The target is a bacterial sporadic carbohydrate cluster protein of the TIGR04323 family: MSEKFGYRGYIGSRPVRGTSYPHRVQNLVIRDYANRRKLPYKLSATEYAMSGCYMMLADVVTELPSLDGIILFSLFMLPQRPQRRREIYDRVLTEKCQLHAALEAMVLADKNDIEHFEETIEVAFTLPHAPMRSYYPKTGKIDEKDSFWKALNQTID

The starting binder is a 64-residue minibinder with three helices: PELSFPAILAFSRILALVDKALEEEGNPEKAISYFEQGARYFSGDPDLVEQLRSLAEAVRREMQ

This is the structural model for those sequences.
Amino acid sequence: MSEKFGYRGYIGSRPVRGTSYPHRVQNLVIRDYANRRKLPYKLSATEYAMSGCYMMLADVVTELPSLDGIILFSLFMLPQRPQRRREIYDRVLTEKCQLHAALEAMVLADKNDIEHFEETIEVAFTLPHAPMRSYYPKTGKIDEKDSFWKALNQTID
Amino acid sequence: PELSFPAILAFSRILALVDKALEEEGNPEKAISYFEQGARYFSGDPDLVEQLRSLAEAVRREMQ
Repeated sequence: MSEKFGYRGYIGSRPVRGTSYPHRVQNLVIRDYANRRKLPYKLSATEYAMSGCYMMLADVVTELPSLDGIILFSLFMLPQRPQRRREIYDRVLTEKCQLHAALEAMVLADKNDIEHFEETIEVAFTLPHAPMRSYYPKTGKIDEKDSFWKALNQTID
Repeated sequence: PELSFPAILAFSRILALVDKALEEEGNPEKAISYFEQGARYFSGDPDLVEQLRSLAEAVRREMQ
């Protein structure tokens, strides 16, 4: 009887929704996420930079019988095709594991969570790249000339 | 405990500033400052604030 232990991290080398995050930053977020939730963290697998490549994610999925779960840096590292994502969700659930998205603070642990994951992905695809004010109105009075606020609203093409 | 989509967007943009501070400028104090400024600006979202403060502390630990 094999024992399950720990959560494999998963980071990438491609942009996530238009932003490139260094491996160090991705791992900082994953480690902090795991620490706050008391999840035993295993060193991250790093996906290749080649467009459309999910070889390392596939390897992590084959490891699931020996894991408690996977911690993705972001939900948007999952494959773009819904059928491919569903295959991953089904494998995670079949192995009685969890799939975490650290950036979004989301977890998939049962079939009902699939709808939440997919709904979040759909919402992200339908929202424009608008200034931060249009997405986050409840921070008190915003000084629009503040350099921090200006940096947050910067759009990158 | 799950972040709302506006909070996810805010967090993602703060991370982009932190990335620049850490990787382009080699300035962990500036990265910490960005996390702390975010916690102040989004103080109405306690889940986001907790995450940002935790990351600021994580960067401090790595400086030691």

The site includes a target helix carrying hydrophobic L28 and V29 among charged R24, R31, D32 and R36, the stretch from L103 to M106, and a region rich in aromatic residues, including Y135, Y136 and F148. All structures here are computer models, and the effects on binding are predicted from them rather than measured. Substitutions are always in the binder, and each design is compared with the incumbent, the best design up to that point.

Q: Is binding preserved, improved or reduced following E to P at position 2?

A: Improved, by prediction. Both residues rest against target M106, but binder L3 gains a backbone-to-backbone hydrogen bond with target E104. Proline may restrain the opening loop in a shape that suits this pairing. This design becomes the incumbent.

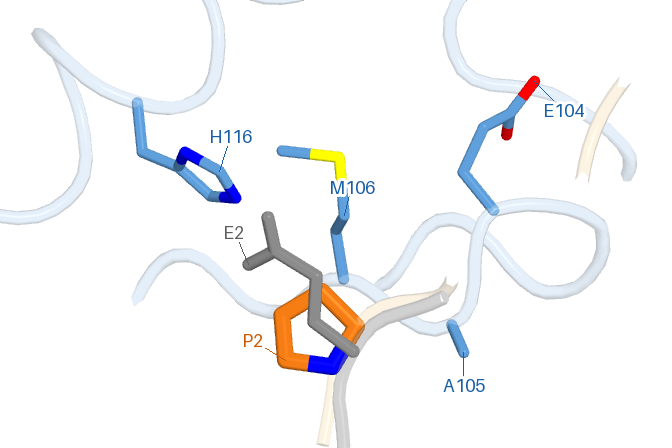
E to P at position 2 near target E104, A105 and M106, with the old side chain gray, the new one orange and target residues blue. Here and below, any dashes link polar atoms that lie close in one sampled model; the description keeps to bonds found in a majority of the models.

Q: How does L to Q at position 3 affect affinity?

A: There is no discernible effect on computed affinity. The backbone hydrogen bond to target E104 gives way to packing against E104 and A105, perhaps an even trade. The incumbent keeps leucine.

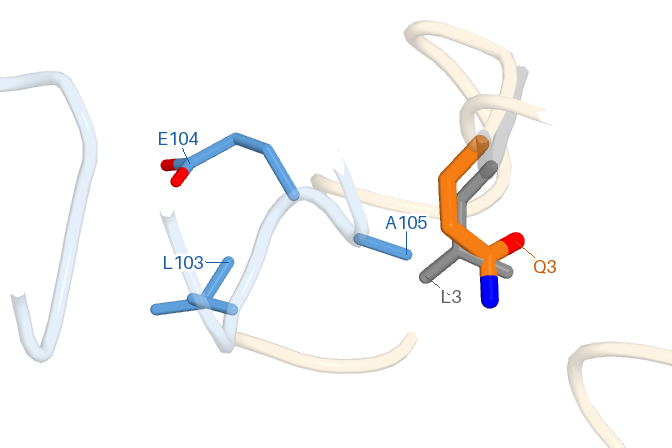
L to Q at position 3, beside target L103, E104 and A105.

Q: Do L to M at position 15 and Q to R at position 51 weaken binding?

A: Yes, predicted binding falls sharply. In the incumbent, L15 nestles among target Y21, V29 and F73, while Q51 hydrogen-bonds to the backbone of target A102. The variant cannot be placed reliably on the target, so its contacts are unknown and neither substitution can be singled out. Both are dropped.

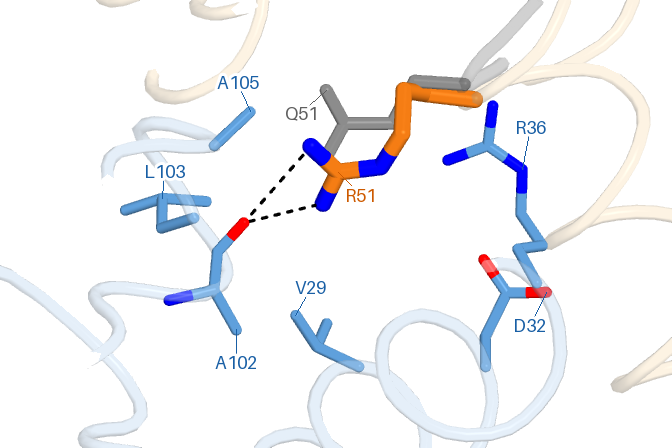
Q to R at position 51, with target D32, R36 and A102.

Q: Is the binder improved by L to E at position 9 and E to Q at position 23?

A: It appears not; predicted binding is about the same. Position 9 exchanges packing on target Y135 for a salt bridge with target R17 and contact with H129. Position 23 still touches target P22 but loses its salt bridge with R24. Gains and losses may cancel, and the incumbent stays.

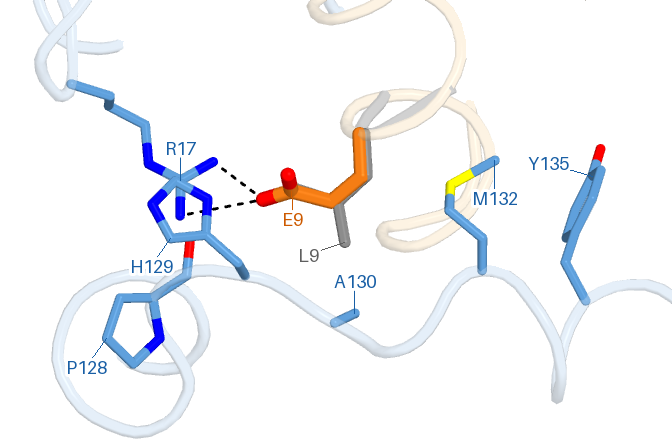
L to E at position 9, with target R17, H129 and Y135.

Q: Is binding preserved, improved or reduced following S to E at position 12?

A: Greatly improved, in the prediction. Serine offers only a backbone hydrogen bond to target Y21, whereas glutamate lies against target L103 and R17 and forms a salt bridge with the arginine. Binder L3 also gains packing on target E104, and binder Q51 bonds to the backbone of L103. The longer side chain plausibly fills space that serine leaves open, though this design does not separate reach from charge. It becomes the incumbent, carrying P2 and E12.

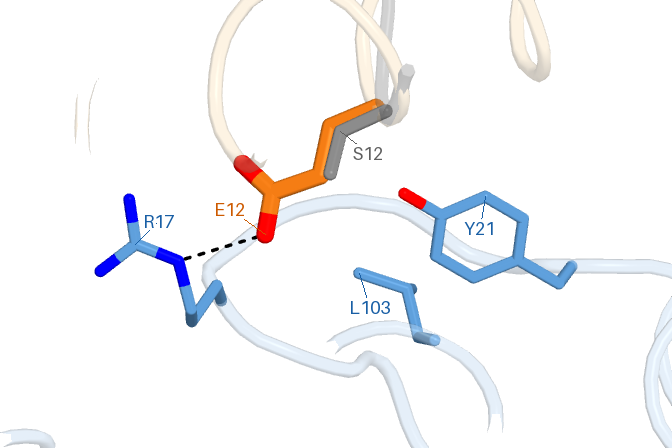
S to E at position 12, among target R17, Y21 and L103.

Q: What happens to affinity with L to P at position 9 and F to N at position 42?

A: Predicted affinity decreases steeply. In the incumbent, L9 touches target Y135, and F42 fits among target M132, Y136, W149 and L152. The variant yields no dependable bound structure. Proline could disrupt the first helix, and polar asparagine seems poorly suited to a hydrophobic patch, but their effects are not separated. Neither is kept.

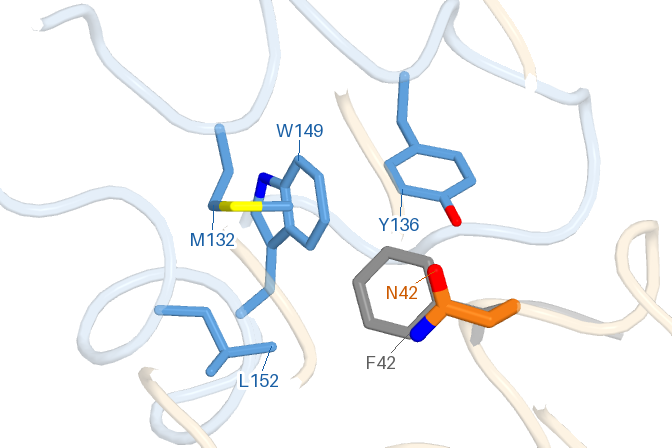
F to N at position 42, overlaid on the incumbent's pose beside target M132, Y136, W149 and L152.

Q: Does A to I at position 7 weaken binding?

A: Yes, it is predicted to do so severely. Alanine, in the first helix, only grazes target Y136, and isoleucine finds no lasting target contact. A few contacts shift elsewhere without clearly explaining so large a loss. There may be too little room for a branched side chain. Alanine stays.

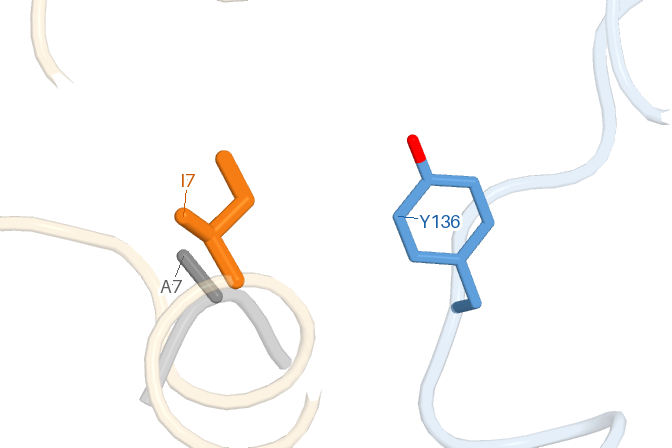
A to I at position 7, near target Y136.

Q: Is the binder improved by A to F at position 7 and R to Y at position 13?

A: It appears not; modelled binding is far worse. Binder F7 touches target I156, while position 13 gives up a hydrogen bond to the backbone of target A130 and packing on M132 and L152, meeting P131, F148 and W149 instead. The whole binder shifts, parting its P6 from target Y135 and its L17 from target F148. The new rings probably do not both fit the original arrangement, and the incumbent stands.

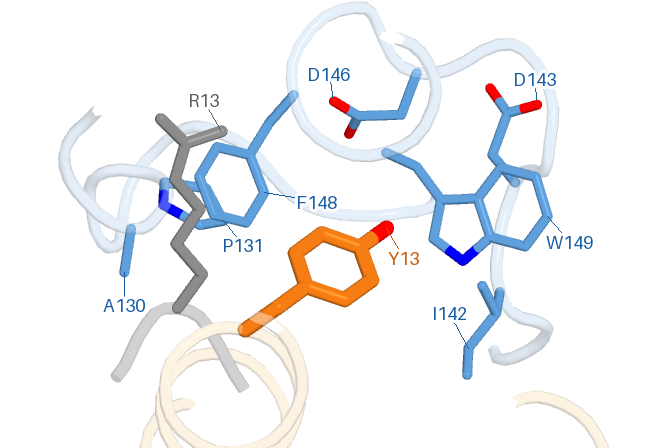
R to Y at position 13, with target A130, P131, F148 and W149.

Q: Is binding preserved, improved or reduced following L to Y at position 15?

A: Much reduced, as computed. Leucine occupies a hydrophobic pocket formed by target Y21, V29, F73 and L103. Tyrosine keeps Y21 but leaves the others for T19 and V25, and binder E12 loses its contact with L103. The larger ring with its polar tip seems unable to sit where leucine does. Leucine is retained.

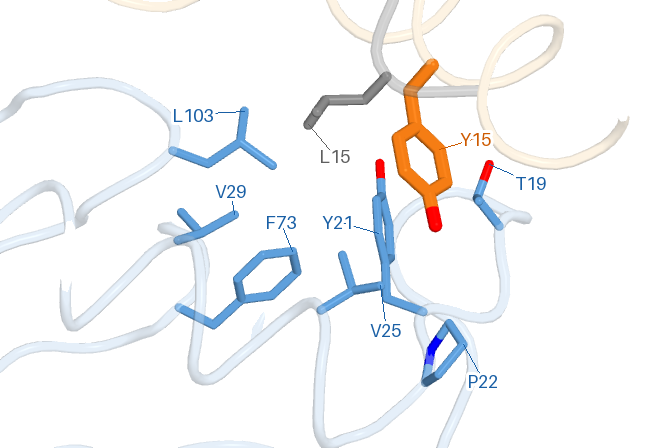
L to Y at position 15, among target T19, Y21, V25, V29, F73 and L103.

Q: How do Q to F at position 37 and Y to I at position 41 affect affinity?

A: Expected affinity decreases greatly. On the second helix, F37 keeps contact with target F148 and adds W149. Binder I41 touches target I142 and W149 but lacks tyrosine's hydrogen bond to D146 and its packing on F148. Losing the tyrosine is a plausible cause, though the pairing leaves this unproven. Neither substitution is carried forward.

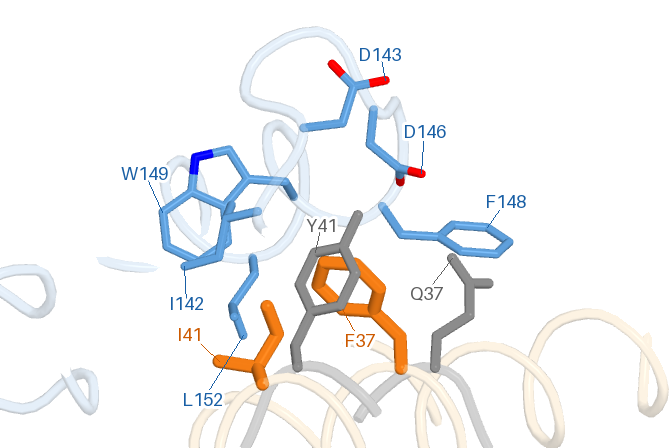
Y to I at position 41 and Q to F at position 37, with target I142, D146, F148 and W149.

Q: Do Y to V at position 41 and L to M at position 48 weaken binding?

A: Yes, they are predicted to. Valine still touches target D146, F148 and W149 but has no hydroxyl to bond with D146. Position 48, on the third helix, loses its faint contact with target Y136. A new salt bridge from binder R40 to D146 apparently does not compensate. The incumbent is unchanged.

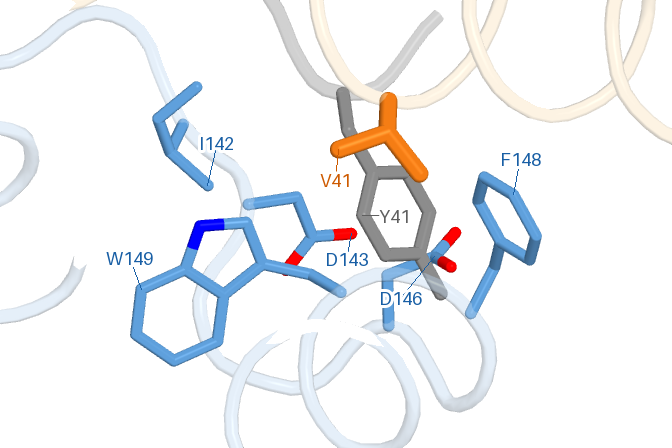
Y to V at position 41, beside target D146, F148 and W149.

Q: Is the binder improved by D to S at position 19 and Q to S at position 51?

A: It appears so; predicted binding strengthens. Binder S19 keeps contact with target P22 but not V25. Binder S51 hydrogen-bonds to target R36, where glutamine leans on R36 and bonds to the backbone of L103. Binder E23 loses its salt bridge with target R24. Small polar side chains may fit these spots more easily, although neither can be credited alone. Both serines join P2 and E12 in the new incumbent.

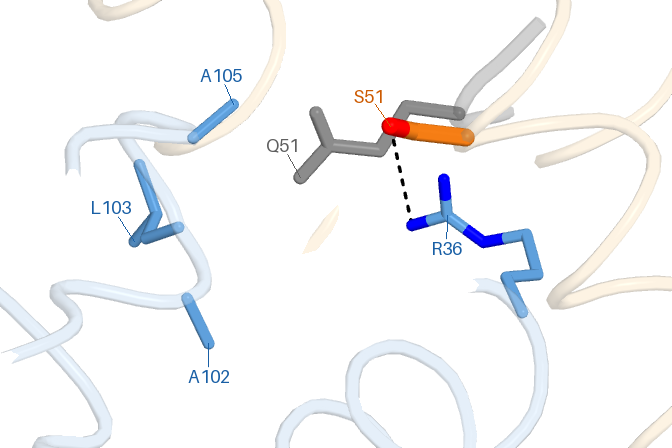
Q to S at position 51, with target R36, A102 and L103.

Q: Is binding preserved, improved or reduced following F to L at position 5 and P to F at position 6?

A: Preserved, according to the model. Position 5 moves from target V123 and A124 to L127, while position 6 keeps target Y135 and loses Y136. The start of the first helix seems to accept different hydrophobic shapes. The incumbent remains.

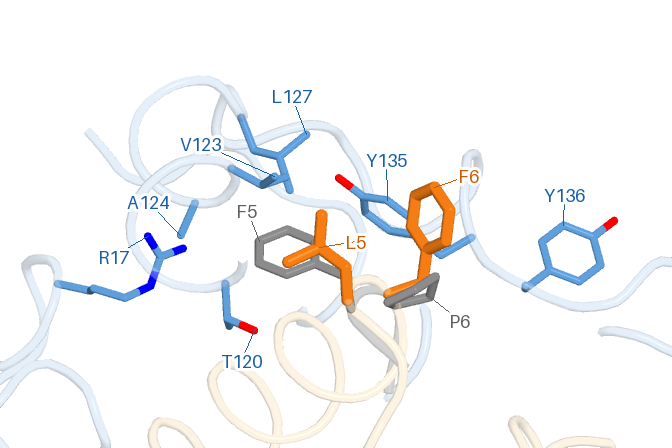
F to L at position 5 and P to F at position 6, with target V123, A124, L127, Y135 and Y136.

Q: What is the effect on affinity of P to A at position 6 and A to V at position 10?

A: None is discernible in the prediction. Binder A6 touches target Y135 but not Y136, while binder V10 keeps Y136 and also reaches target M132. Packing lost at one turn of the helix may be recovered at the next. Neither substitution is adopted.

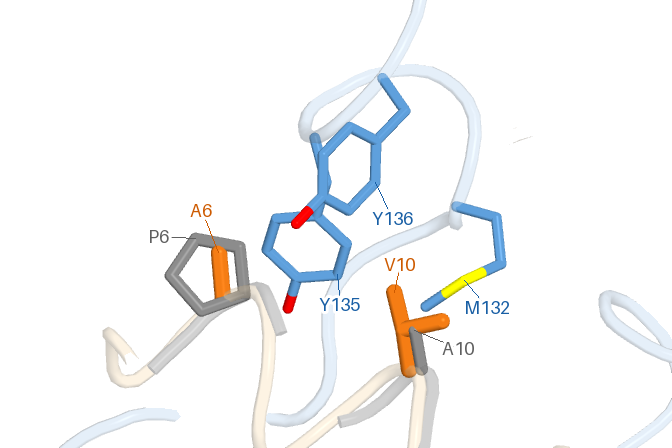
A to V at position 10 and P to A at position 6, with target M132, Y135 and Y136.

Q: Does Q to S at position 37 weaken binding?

A: No, modelled binding looks unaffected. Serine meets target F148 as glutamine does, suggesting that this contact needs little length. The incumbent keeps glutamine.

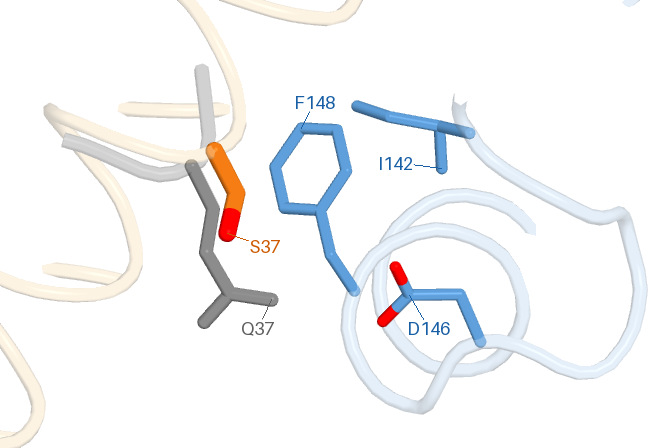
Q to S at position 37, near target I142, D146 and F148.

Q: Is the binder improved by E to Q at position 12?

A: It appears not; the prediction hardly changes. Glutamine retains the backbone hydrogen bond to target Y21 and the packing on L103. It loses the salt bridge with target R17, but also removes a negative charge close to target E104. Either these electrostatic effects offset each other, or reaching L103 may matter more than charge. Glutamate stays.

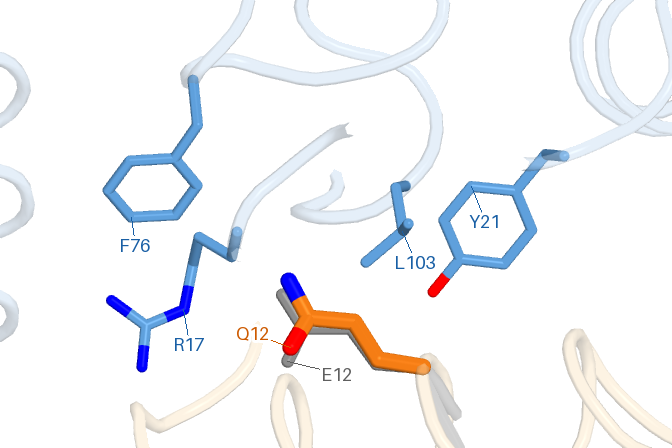
E to Q at position 12, with target R17, Y21 and L103.

Q: Is binding preserved, improved or reduced following Q to W at position 37 and E to Y at position 50?

A: Preserved, as computed. Tryptophan still lies against target F148, though binder I14 loses its contact with that ring. Tyrosine replaces a salt bridge to target R36 with packing against the same arginine. The extra aromatic surface brings no evident benefit, and the incumbent holds.

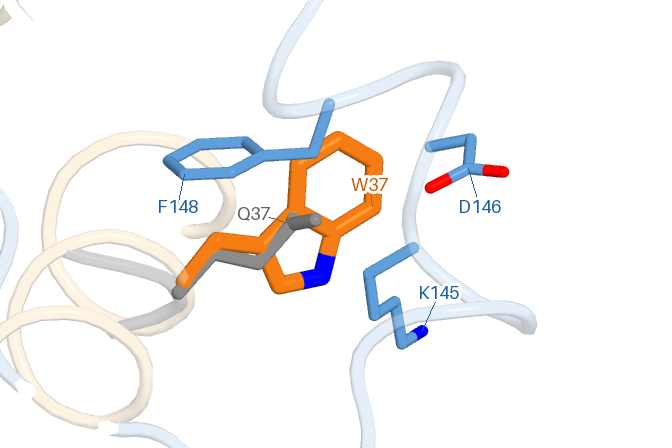
Q to W at position 37, beside target K145, D146 and F148.

Q: How does affinity respond to F to V at position 5?

A: Predicted affinity shows no clear change. Valine keeps contact with target V123 and gives up A124, so a modest hydrophobic side chain appears sufficient. The incumbent retains phenylalanine.

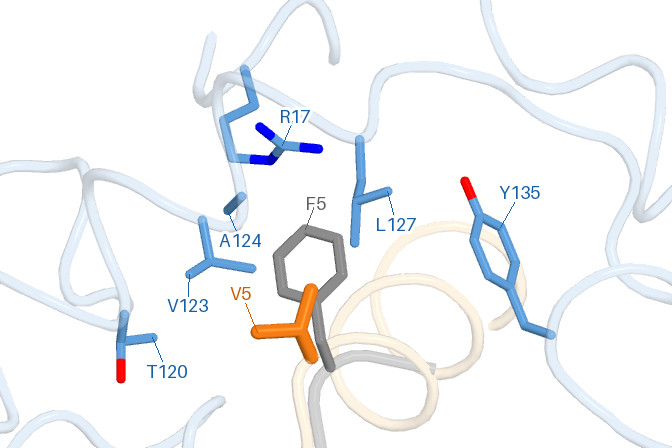
F to V at position 5, with target V123, A124 and L127.

Q: Do S to T at position 54 and E to K at position 62 weaken binding?

A: No, predicted binding looks much the same. Threonine preserves serine's hydrogen bonds to target D32 and R36. Lysine forfeits salt bridges with target R24 and R31 and puts a positive charge near R31, but binder E23 regains its bridge to R24, which may soften the loss. Neither substitution is kept.

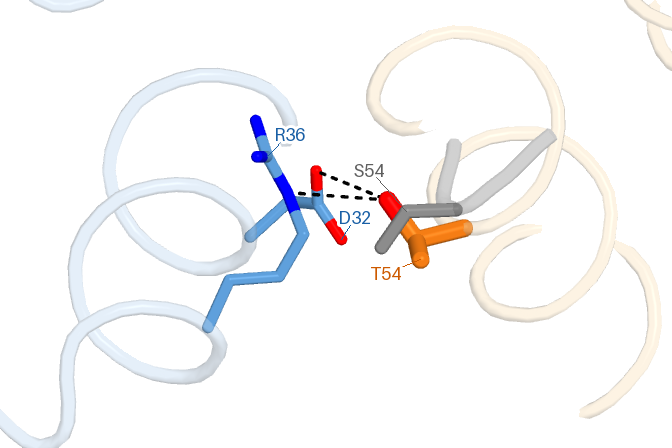
S to T at position 54, with target D32 and R36.

The best design overall carries E to P at position 2, S to E at position 12, D to S at position 19 and Q to S at position 51. Its interface is modelled with confidence, and it is predicted to bind far better than the starting binder.

Its sequence is: PPLSFPAILAFERILALVSKALEEEGNPEKAISYFEQGARYFSGDPDLVESLRSLAEAVRREMQ

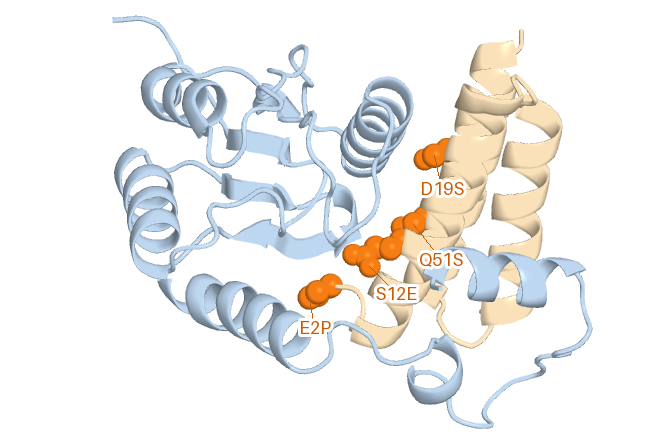
The final complex, with the target pale blue, the binder pale orange and side chains that differ from the start as orange spheres.

For this target, the predictions favor a first helix with leucine at position 15, in the pocket of target Y21, V29, F73 and L103, and glutamate or glutamine at position 12, long enough to reach L103. They also favor proline at position 2, a small alanine at position 7, and serines at positions 19 and 51, judged as a pair. On the second helix, binder Y41 and F42 appear to hold the target's aromatic region, with Y41 bonding to target D146, although that evidence comes only from paired substitutions.

Binder positions 5 and 6 accept several hydrophobic side chains, position 37 tolerates both small and large ones, and no single salt bridge tested seems essential. The predictions argue against bulk at position 7, tyrosine at position 15, designs that strip the aromatic rings from positions 41 or 42, and, more tentatively, proline at position 9 within the first helix.